The target was a MoaD/ThiS family protein from the TACK group.

Target sequence: MLGRAVRVVVRVYTSLREKLGWSSKEVEVAGERATLAQVLSSVEVLRDLVGERLLQDFIVLVNGRNARLLKGLETELADGDVVDVFPPAAGG

Starting binder sequence: NPGLSPKQRQRHQMAREISQKIADEIDAQTDEAREVAVGIFLIMVKAMKVKNPEKVIKKFKKAIKKKDAKKAKKALDETLQMVFNQ

The two are predicted to dock like this:
């Protein structure tokens, strides 16, 4: 029997796209459950920023819904979910 | 448009992607989605260095406040054209 994993597509915009060098990436979290915090921590530039202030400054959508209006970083993700990450526009 | 550099094409494609996300939120027709639409619109205007950003933002916000999806999408499309012409 194959091990379980949750696969989430992360899409990044504006300065994040430039810093990371990609626009979309599939992130895999082993096990039956994945949180938004775990998925964002796997993204290099975001790893050190993951914390309560991230969602104050960034717009993070889970399947089009603002994560701040869900469970924030504790929002549970399902296989095939899409996360969109928009950094604050300061500095262009 | 002939003569677009690879960097300009990437910038234009990203603007189209962001614009589509904003349009999807407008079409959801909920207060939650309208807040998202405004937030992403502000990010796009600033990141793309849209000329006269205060005027553009005011027009979009006014249409959103009135819950006028057609006017909001029209303002969005006009802003996207500004990005393409810069």
């Amino acid at each position: 029997m194959l091990g379980r994993a949750v696969r989430v597509v992360v899409r990044v915009y504006t300065s994040l796209r430039e810093k990371l060098g990609w626009s979309s990436k599939e992130v895999e979290v082993a096990g039956e459950r994945a949180t938004l915090a775990q998925v964002l921590s796997s993204v290099e530039v975001l790893r050190d920023l993951v914390g309560e202030r991230l969602l104050q400054d960034f717009i993070v959508l889970v399947n089009g819904r603002n994560a701040r209006l869900l469970k924030g970083l504790e929002t549970e993700l399902a296989d095939g979910d899409v996360v969109d990450v928009f950094p604050p526009a300061a500095g262009g | 448009n002939p003569g677009l550099s690879p960097k300009q094409r990437q910038r234009h494609q990203m603007a189209r992607e962001i614009s589509q996300k904003i349009a999807d939120e407008i079409d959801a027709q909920t207060d939650e989605a309208r807040e998202v639409a405004v937030g992403i619109f502000l990010i796009m205007v600033k990141a793309m260095k849209v000329k006269n950003p205060e005027k553009v933002i005011k027009k979009f916000k006014k249409a959103i406040k009135k819950k006028d999806a057609k006017k909001a999408k029209k303002a969005l499309d006009e802003t996207l054209q500004m990005v393409f012409n810069q």

Every structure and every shift in binding described here came from prediction, not from measurement.

The first round made the swap Ile43Leu in the binder's second helix, and the variant was expected to be a much weaker binder than the starting design. Ile43 had rested against target Ile59, whereas with leucine no reliable binding arrangement emerged. The two side chains are equally large but branch at different carbons, which suggested that shape mattered here. The starting design remained the baseline, the best design so far.

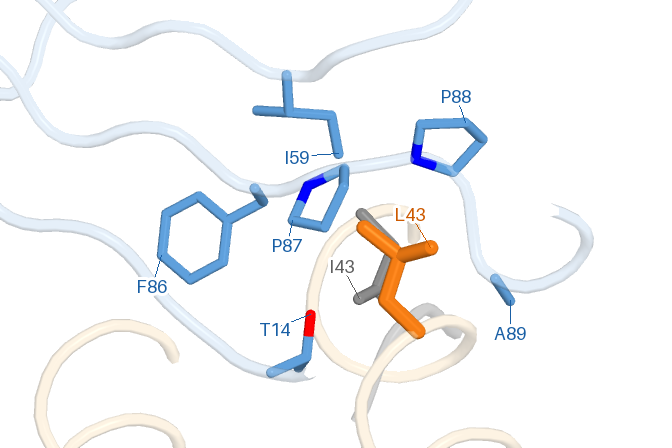
Ile43Leu, with the old side chain in gray, the new one in orange and target residues, including Ile59, Phe86 and Pro87, in blue. Each close-up shows one of several predicted models, with close polar atoms joined by dashes; the text counts only contacts that most of the models share.

Round two tried Lys21Phe in the first helix, and a far weaker binder was expected. Lys21 had formed a salt bridge with target Asp84, despite lying near the like charge of target Arg11. Phenylalanine removed both attraction and repulsion, and the binder could not be placed with confidence, so the salt bridge was probably the more important of the two.

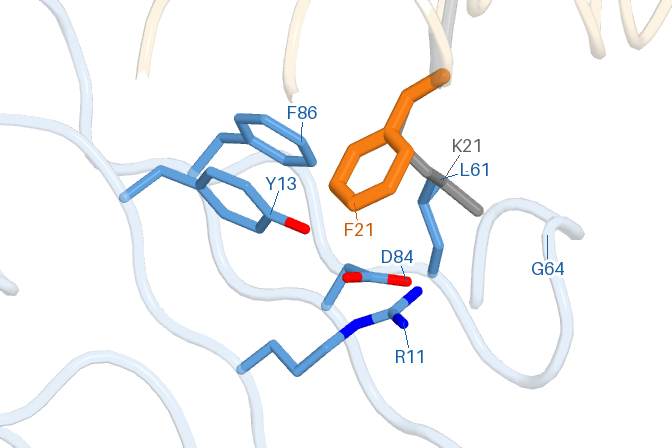
Lys21Phe, overlaid on the baseline complex near target Arg11 and Asp84.

In round three, Lys21Val was paired with Val83Ile, giving what was expected to be a much weaker binder. No dependable complex was found. Binder position 83, in the fourth helix, had made no consistent contact with the target, so suspicion fell on the loss of the lysine's bridge to target Asp84, although the swaps were not separated.

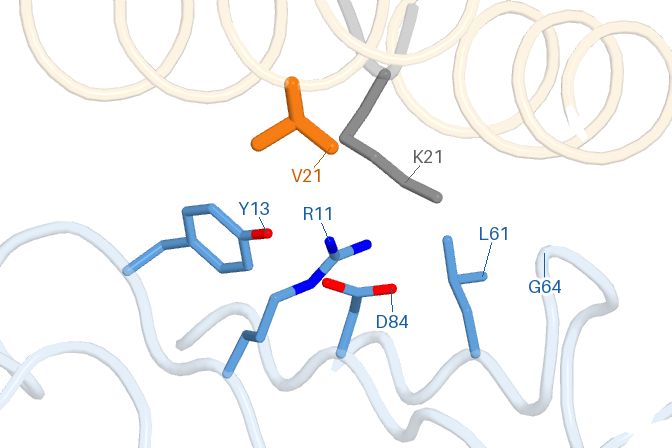
Lys21Val beside target Arg11, Tyr13 and Asp84.

Glu17Lys and Glu25Asn, both in the first helix, followed in round four. This variant was also expected to bind far more weakly, and its position on the target was uncertain. Binder Glu17 had formed a salt bridge with target Arg17, while Glu25 only grazed target Leu61 and Gly64. Setting a positive lysine opposite an arginine seemed the likelier problem.

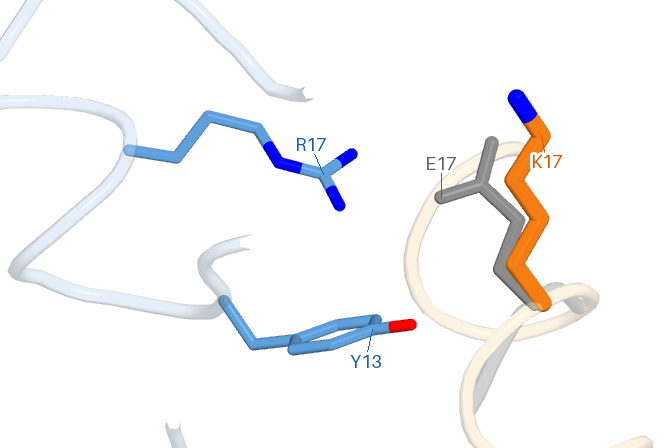
Glu17Lys, superimposed on the baseline complex beside target Tyr13 and Arg17.

Round five combined Glu17Tyr with Ala47Tyr, and the expectation was again a much weaker binder. Tyrosine at 17 had no charge to offer target Arg17, and a ring at 47 may have crowded the spot where the second helix's small alanine had met target Thr14. Without a trustworthy model of the complex, neither explanation could be singled out.

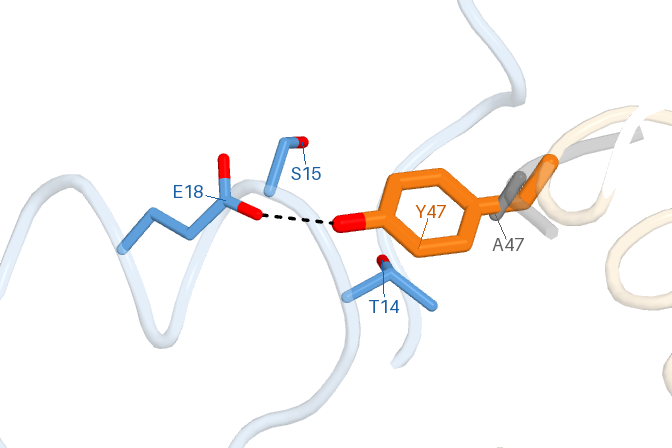
Ala47Tyr near target Thr14, Ser15 and Glu18.

With Lys21Gln and Val36Leu, the design in round six was expected to be a far weaker binder. Glutamine can donate hydrogen bonds but cannot form a salt bridge with target Asp84. Leucine enlarged a second-helix side chain that had fitted against target Leu61 and Asn66. Either change might have accounted for the lack of a well-defined complex.

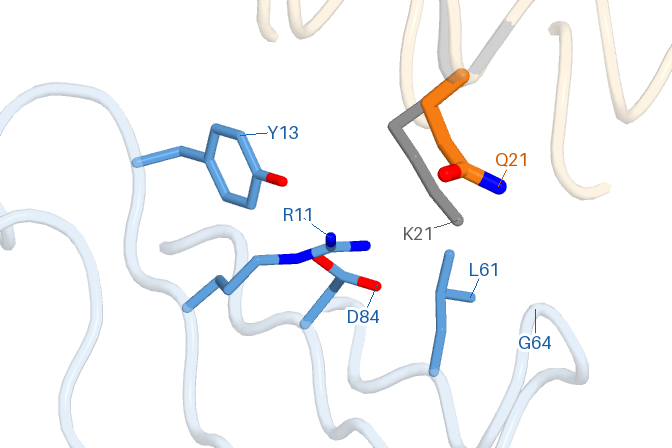
Lys21Gln, laid over the baseline complex near target Arg11 and Asp84.

Round seven tested Ile43Asp alone, for which much weaker binding was expected. The hydrophobic partner of target Ile59 became a short, charged group, and no clear binding mode remained. A carboxylate is costly to strip of water, and a nonpolar neighbor would presumably have offered little in return.

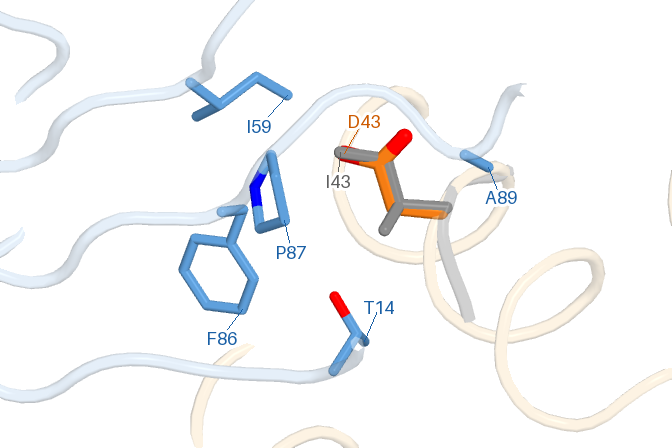
Ile43Asp, overlaid on the baseline complex by target Ile59, Phe86 and Pro87.

The swap in round eight, Met14Leu, was expected to make a much weaker binder. From the first helix, Met14 had lain against target Tyr13, Thr14 and Arg17. The variant could not be positioned reliably, perhaps because a shorter, branched side chain could not follow that surface as flexible methionine did.

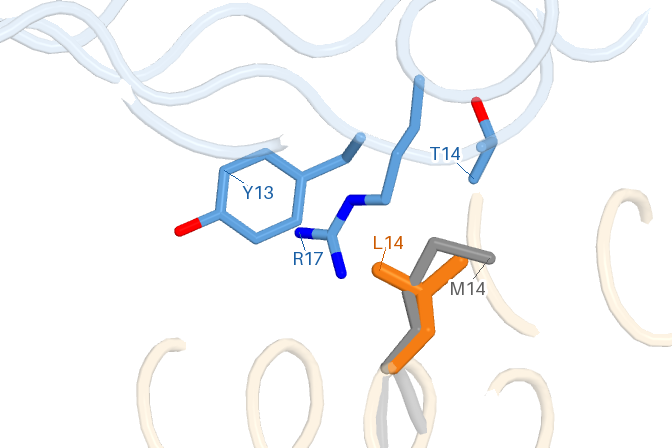
Met14Leu, superimposed on the baseline complex with target Tyr13, Thr14 and Arg17.

Round nine brought together Ile18Leu and Ile43Ser, and a far weaker binder was expected. Leucine at 18, in the first helix, kept the contacts with target Tyr13 and Phe86. Ser43 exchanged packing against target Ile59 for a hydrogen bond to the backbone of target Pro87. Elsewhere, binder Met14 lost touch with target Tyr13, and binder Ile40 with target Ile59. The new bond apparently did not repay the lost hydrophobic contact.

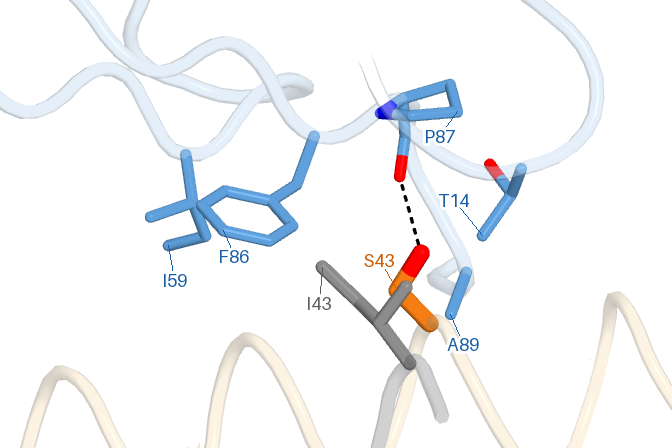
Ile43Ser among target Ile59, Phe86 and Pro87.

Gly39Leu and Pro53Ala came in round ten, and the result was expected to be a weaker binder. Gly39, in the second helix, had only brushed target Ile59, and leucine now packed against it. Binder position 53, in the third helix, had no lasting target contact before or after. The contacts did not explain the decline.

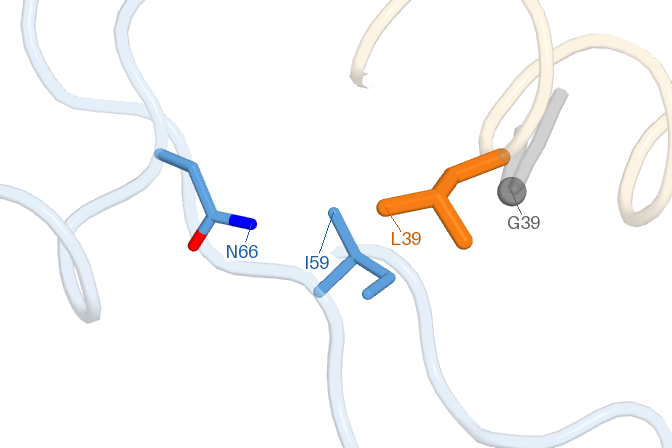
Gly39Leu next to target Ile59 and Asn66.

Round eleven introduced Glu25Lys and Ile40Lys, with much weaker binding expected. Ile40, in the second helix, had sat against target Ile59 and Phe86, and the variant had no convincing placement. A charge on that nonpolar patch was a plausible cause, though the charge reversal at binder position 25 could have contributed. The starting design was still the baseline.

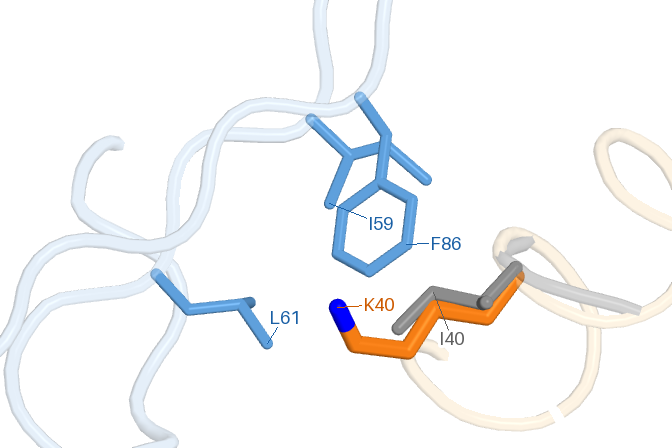
Ile40Lys, laid over the baseline complex near target Ile59, Leu61 and Phe86.

Round twelve paired Glu32Asp with Ala47Glu, both in the second helix, and the variant was expected to be a stronger binder. Asp32 preserved the contact with target Leu69. Glu47 still touched target Thr14, but also reached target Ala89 and hydrogen-bonded to the backbone of target Ala90. Binder Lys21 gained contact with target Phe86, while binder Val36 lost it with target Leu61. Glutamate's longer reach to the target loop may have helped, but neither swap was tested alone. Both entered the new baseline.

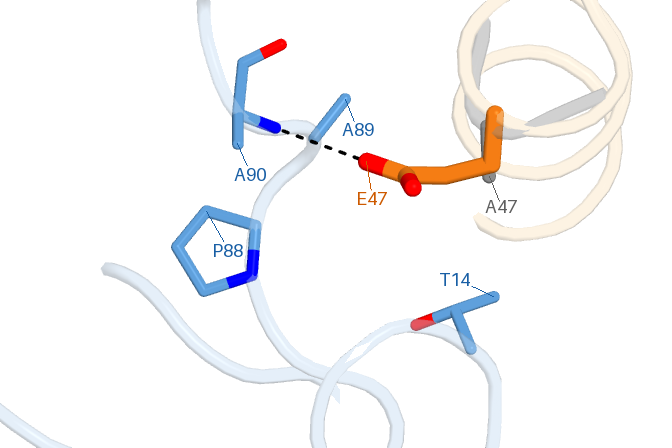
Ala47Glu with target Thr14, Ala89 and Ala90.

Glu17Met and Ile40Arg were added to that baseline in round thirteen, and a much weaker binder was expected. Methionine gave up the salt bridge to target Arg17, while arginine brought a bulky, charged group to the site facing target Ile59 and Phe86. Both could have contributed to the absence of a reliable complex.

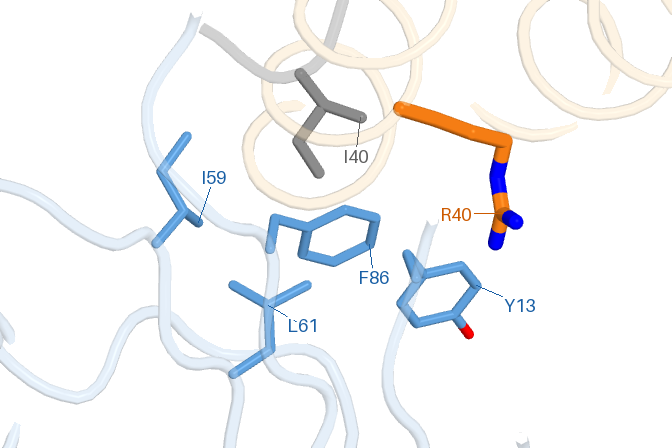
Ile40Arg near target Ile59, Leu61 and Phe86.

Round fourteen examined Ile43Ser by itself, and it was expected to yield a weaker binder. Serine again traded contact with target Ile59 for a hydrogen bond to the backbone of target Pro87. Binder Glu47 left target Ala89 and Ala90 to hydrogen-bond with target Thr14 and the backbone of target Ser15, and binder Lys21 packed against target Asp84. These largely polar gains seemed insufficient to replace what was lost, and Ile43 stayed.

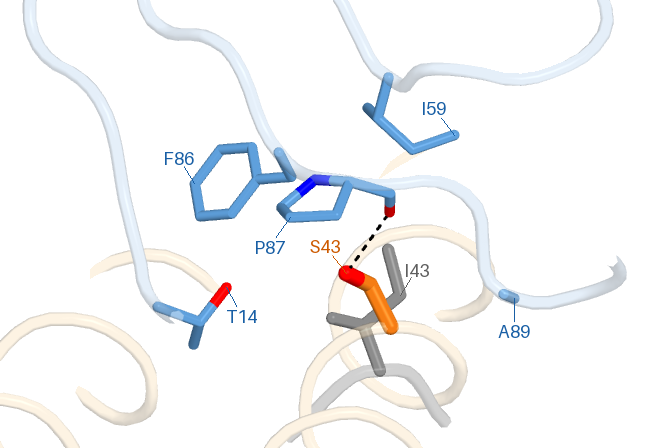
Ile43Ser beside target Thr14, Ile59 and Pro87.

In round fifteen the swap was Glu25Gln, and a stronger binder was expected. Where glutamate had merely skimmed target Leu61 and Gly64, glutamine formed a hydrogen bond to the backbone of Gly64. The side chains are nearly the same size, but the amide can donate a hydrogen bond to a backbone carbonyl and the carboxylate cannot, which probably explained the gain. Gln25 joined Asp32 and Glu47 in the baseline.

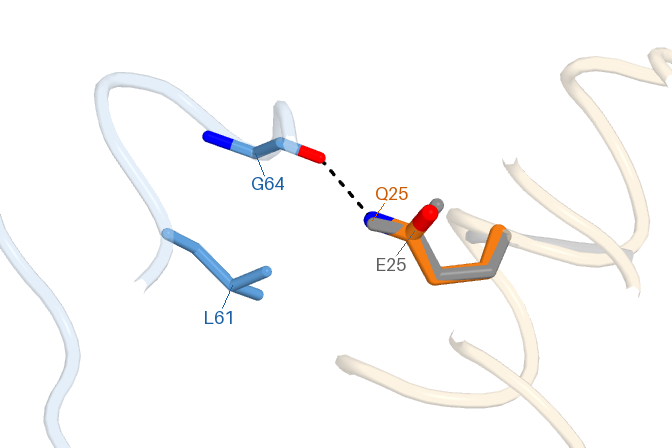
Glu25Gln alongside target Leu61 and Gly64.

Round sixteen made the swaps Ile18Phe and Ile43Phe, which together were expected to give a far weaker binder. Ile18 had nestled against target Tyr13 and Phe86, and Ile43 against target Ile59. The replacements were still hydrophobic, yet no credible complex emerged, suggesting that at least one site could not accommodate a rigid ring.

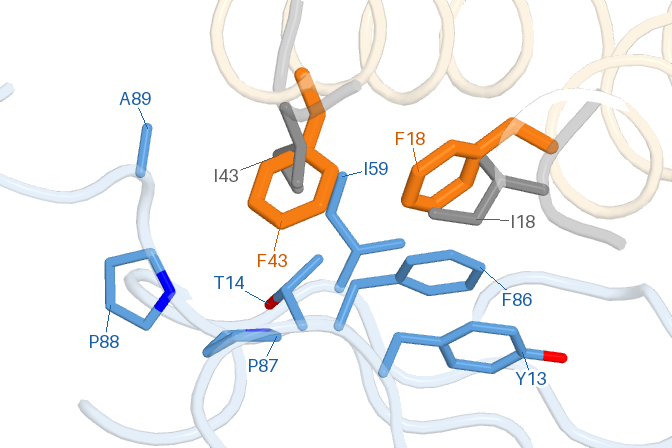
Ile18Phe and Ile43Phe with target Tyr13, Ile59 and Phe86.

Glu17Met stood alone in round seventeen, and the variant was expected to be a weaker binder. Methionine leaned on target Tyr13 in place of the salt bridge to target Arg17. With no second swap to cloud the comparison, the charge pair appeared to be worth more than the new nonpolar contact.

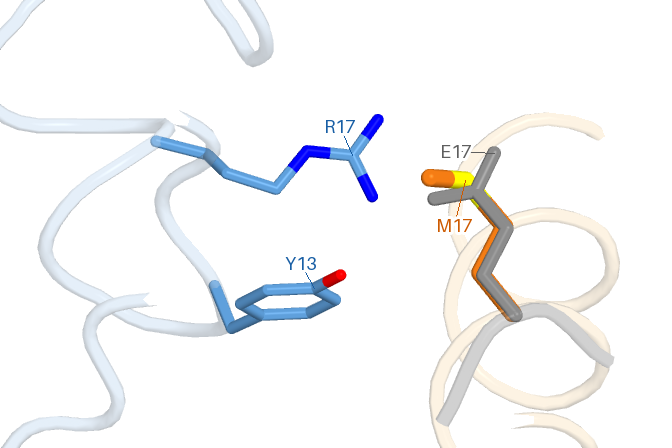
Glu17Met near target Tyr13 and Arg17.

For Lys21His and Gln25Tyr, in round eighteen, the expectation was a much weaker binder. His21 touched and hydrogen-bonded to target Tyr13, but lacked lysine's salt bridge to target Asp84 and its packing against that residue and target Phe86. Tyr25 lay against target Leu61 and Gly64 without glutamine's backbone hydrogen bond. The rings found contacts of their own, which seemingly did not make up for those they displaced.

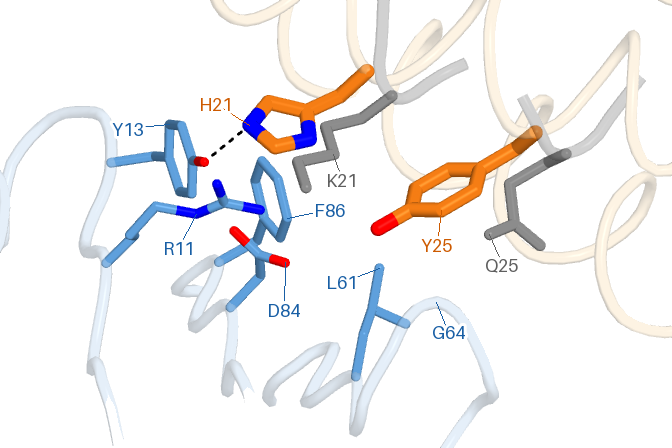
Lys21His and Gln25Tyr among target Tyr13, Leu61, Gly64 and Asp84.

Round nineteen combined Asp32Phe with Ile40Gly, and this design was expected to bind far more weakly. Asp32 had touched target Leu69, and Ile40 had covered target Ile59 and Phe86, but the variant's placement was unresolved. Glycine removed a hydrophobic side chain and may have loosened the helix, although the bulk added at binder position 32 could also have been responsible.

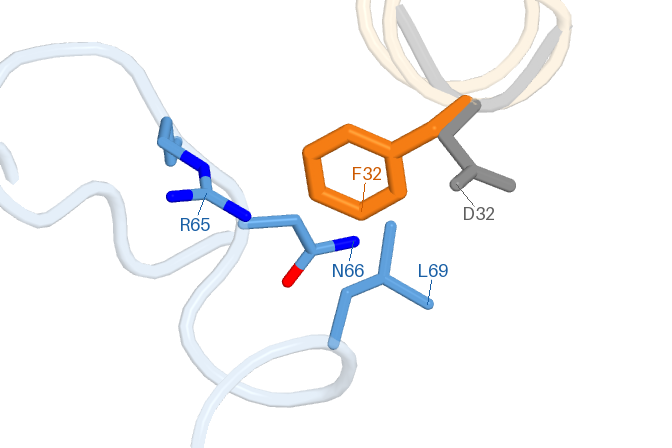
Asp32Phe, overlaid on the baseline complex near target Arg65, Asn66 and Leu69.

The best design overall was the baseline set in round fifteen, carrying Glu25Gln, Glu32Asp and Ala47Glu. Its interface was predicted with confidence, and it was expected to be a much stronger binder than the starting design.

Final binder sequence: NPGLSPKQRQRHQMAREISQKIADQIDAQTDDAREVAVGIFLIMVKEMKVKNPEKVIKKFKKAIKKKDAKKAKKALDETLQMVFNQ

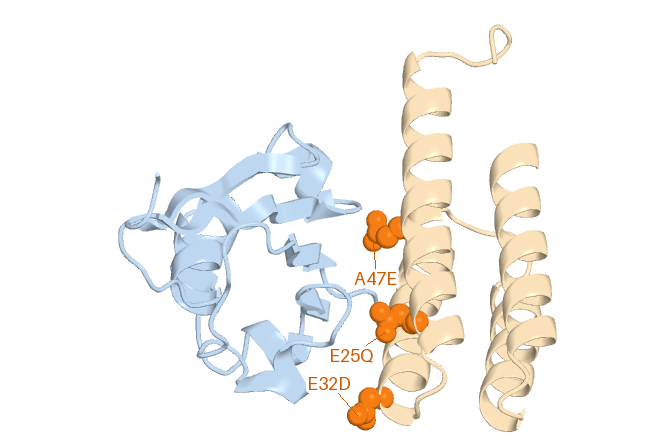
The final complex, with the target in pale blue, the binder in pale orange and the side chains from Glu25Gln, Glu32Asp and Ala47Glu as orange spheres.

The predictions favored a binder whose first two helices presented closely fitted hydrophobic side chains. Binder Met14 and Ile18 met target Tyr13 and its surroundings, binder Ile40 and Ile43 covered the patch formed by target Ile59 and Phe86, and binder Val36 touched target Leu61 and Asn66 in the final model. Shape appeared to count, since even leucine was strongly disfavored at 14 and 43. The evidence at 18, 36 and 40 came only from paired swaps.

Around that center, the predictions favored matched polar partners: binder Glu17 for target Arg17, binder Lys21 for target Asp84, and a neutral amide at 25 for the backbone of target Gly64. Binder Asp32 and Glu47 were favored as a pair, lying against target Leu69 and Thr14 respectively, though the reach of Glu47 to target Ala89 and Ala90 did not persist in the final model. Binder Lys46 touched target Ala89 and was never varied. The changes to avoid, by these predictions, were breaking either salt bridge, placing charged or small polar groups against target Ile59, and replacing fitted side chains with aromatic rings.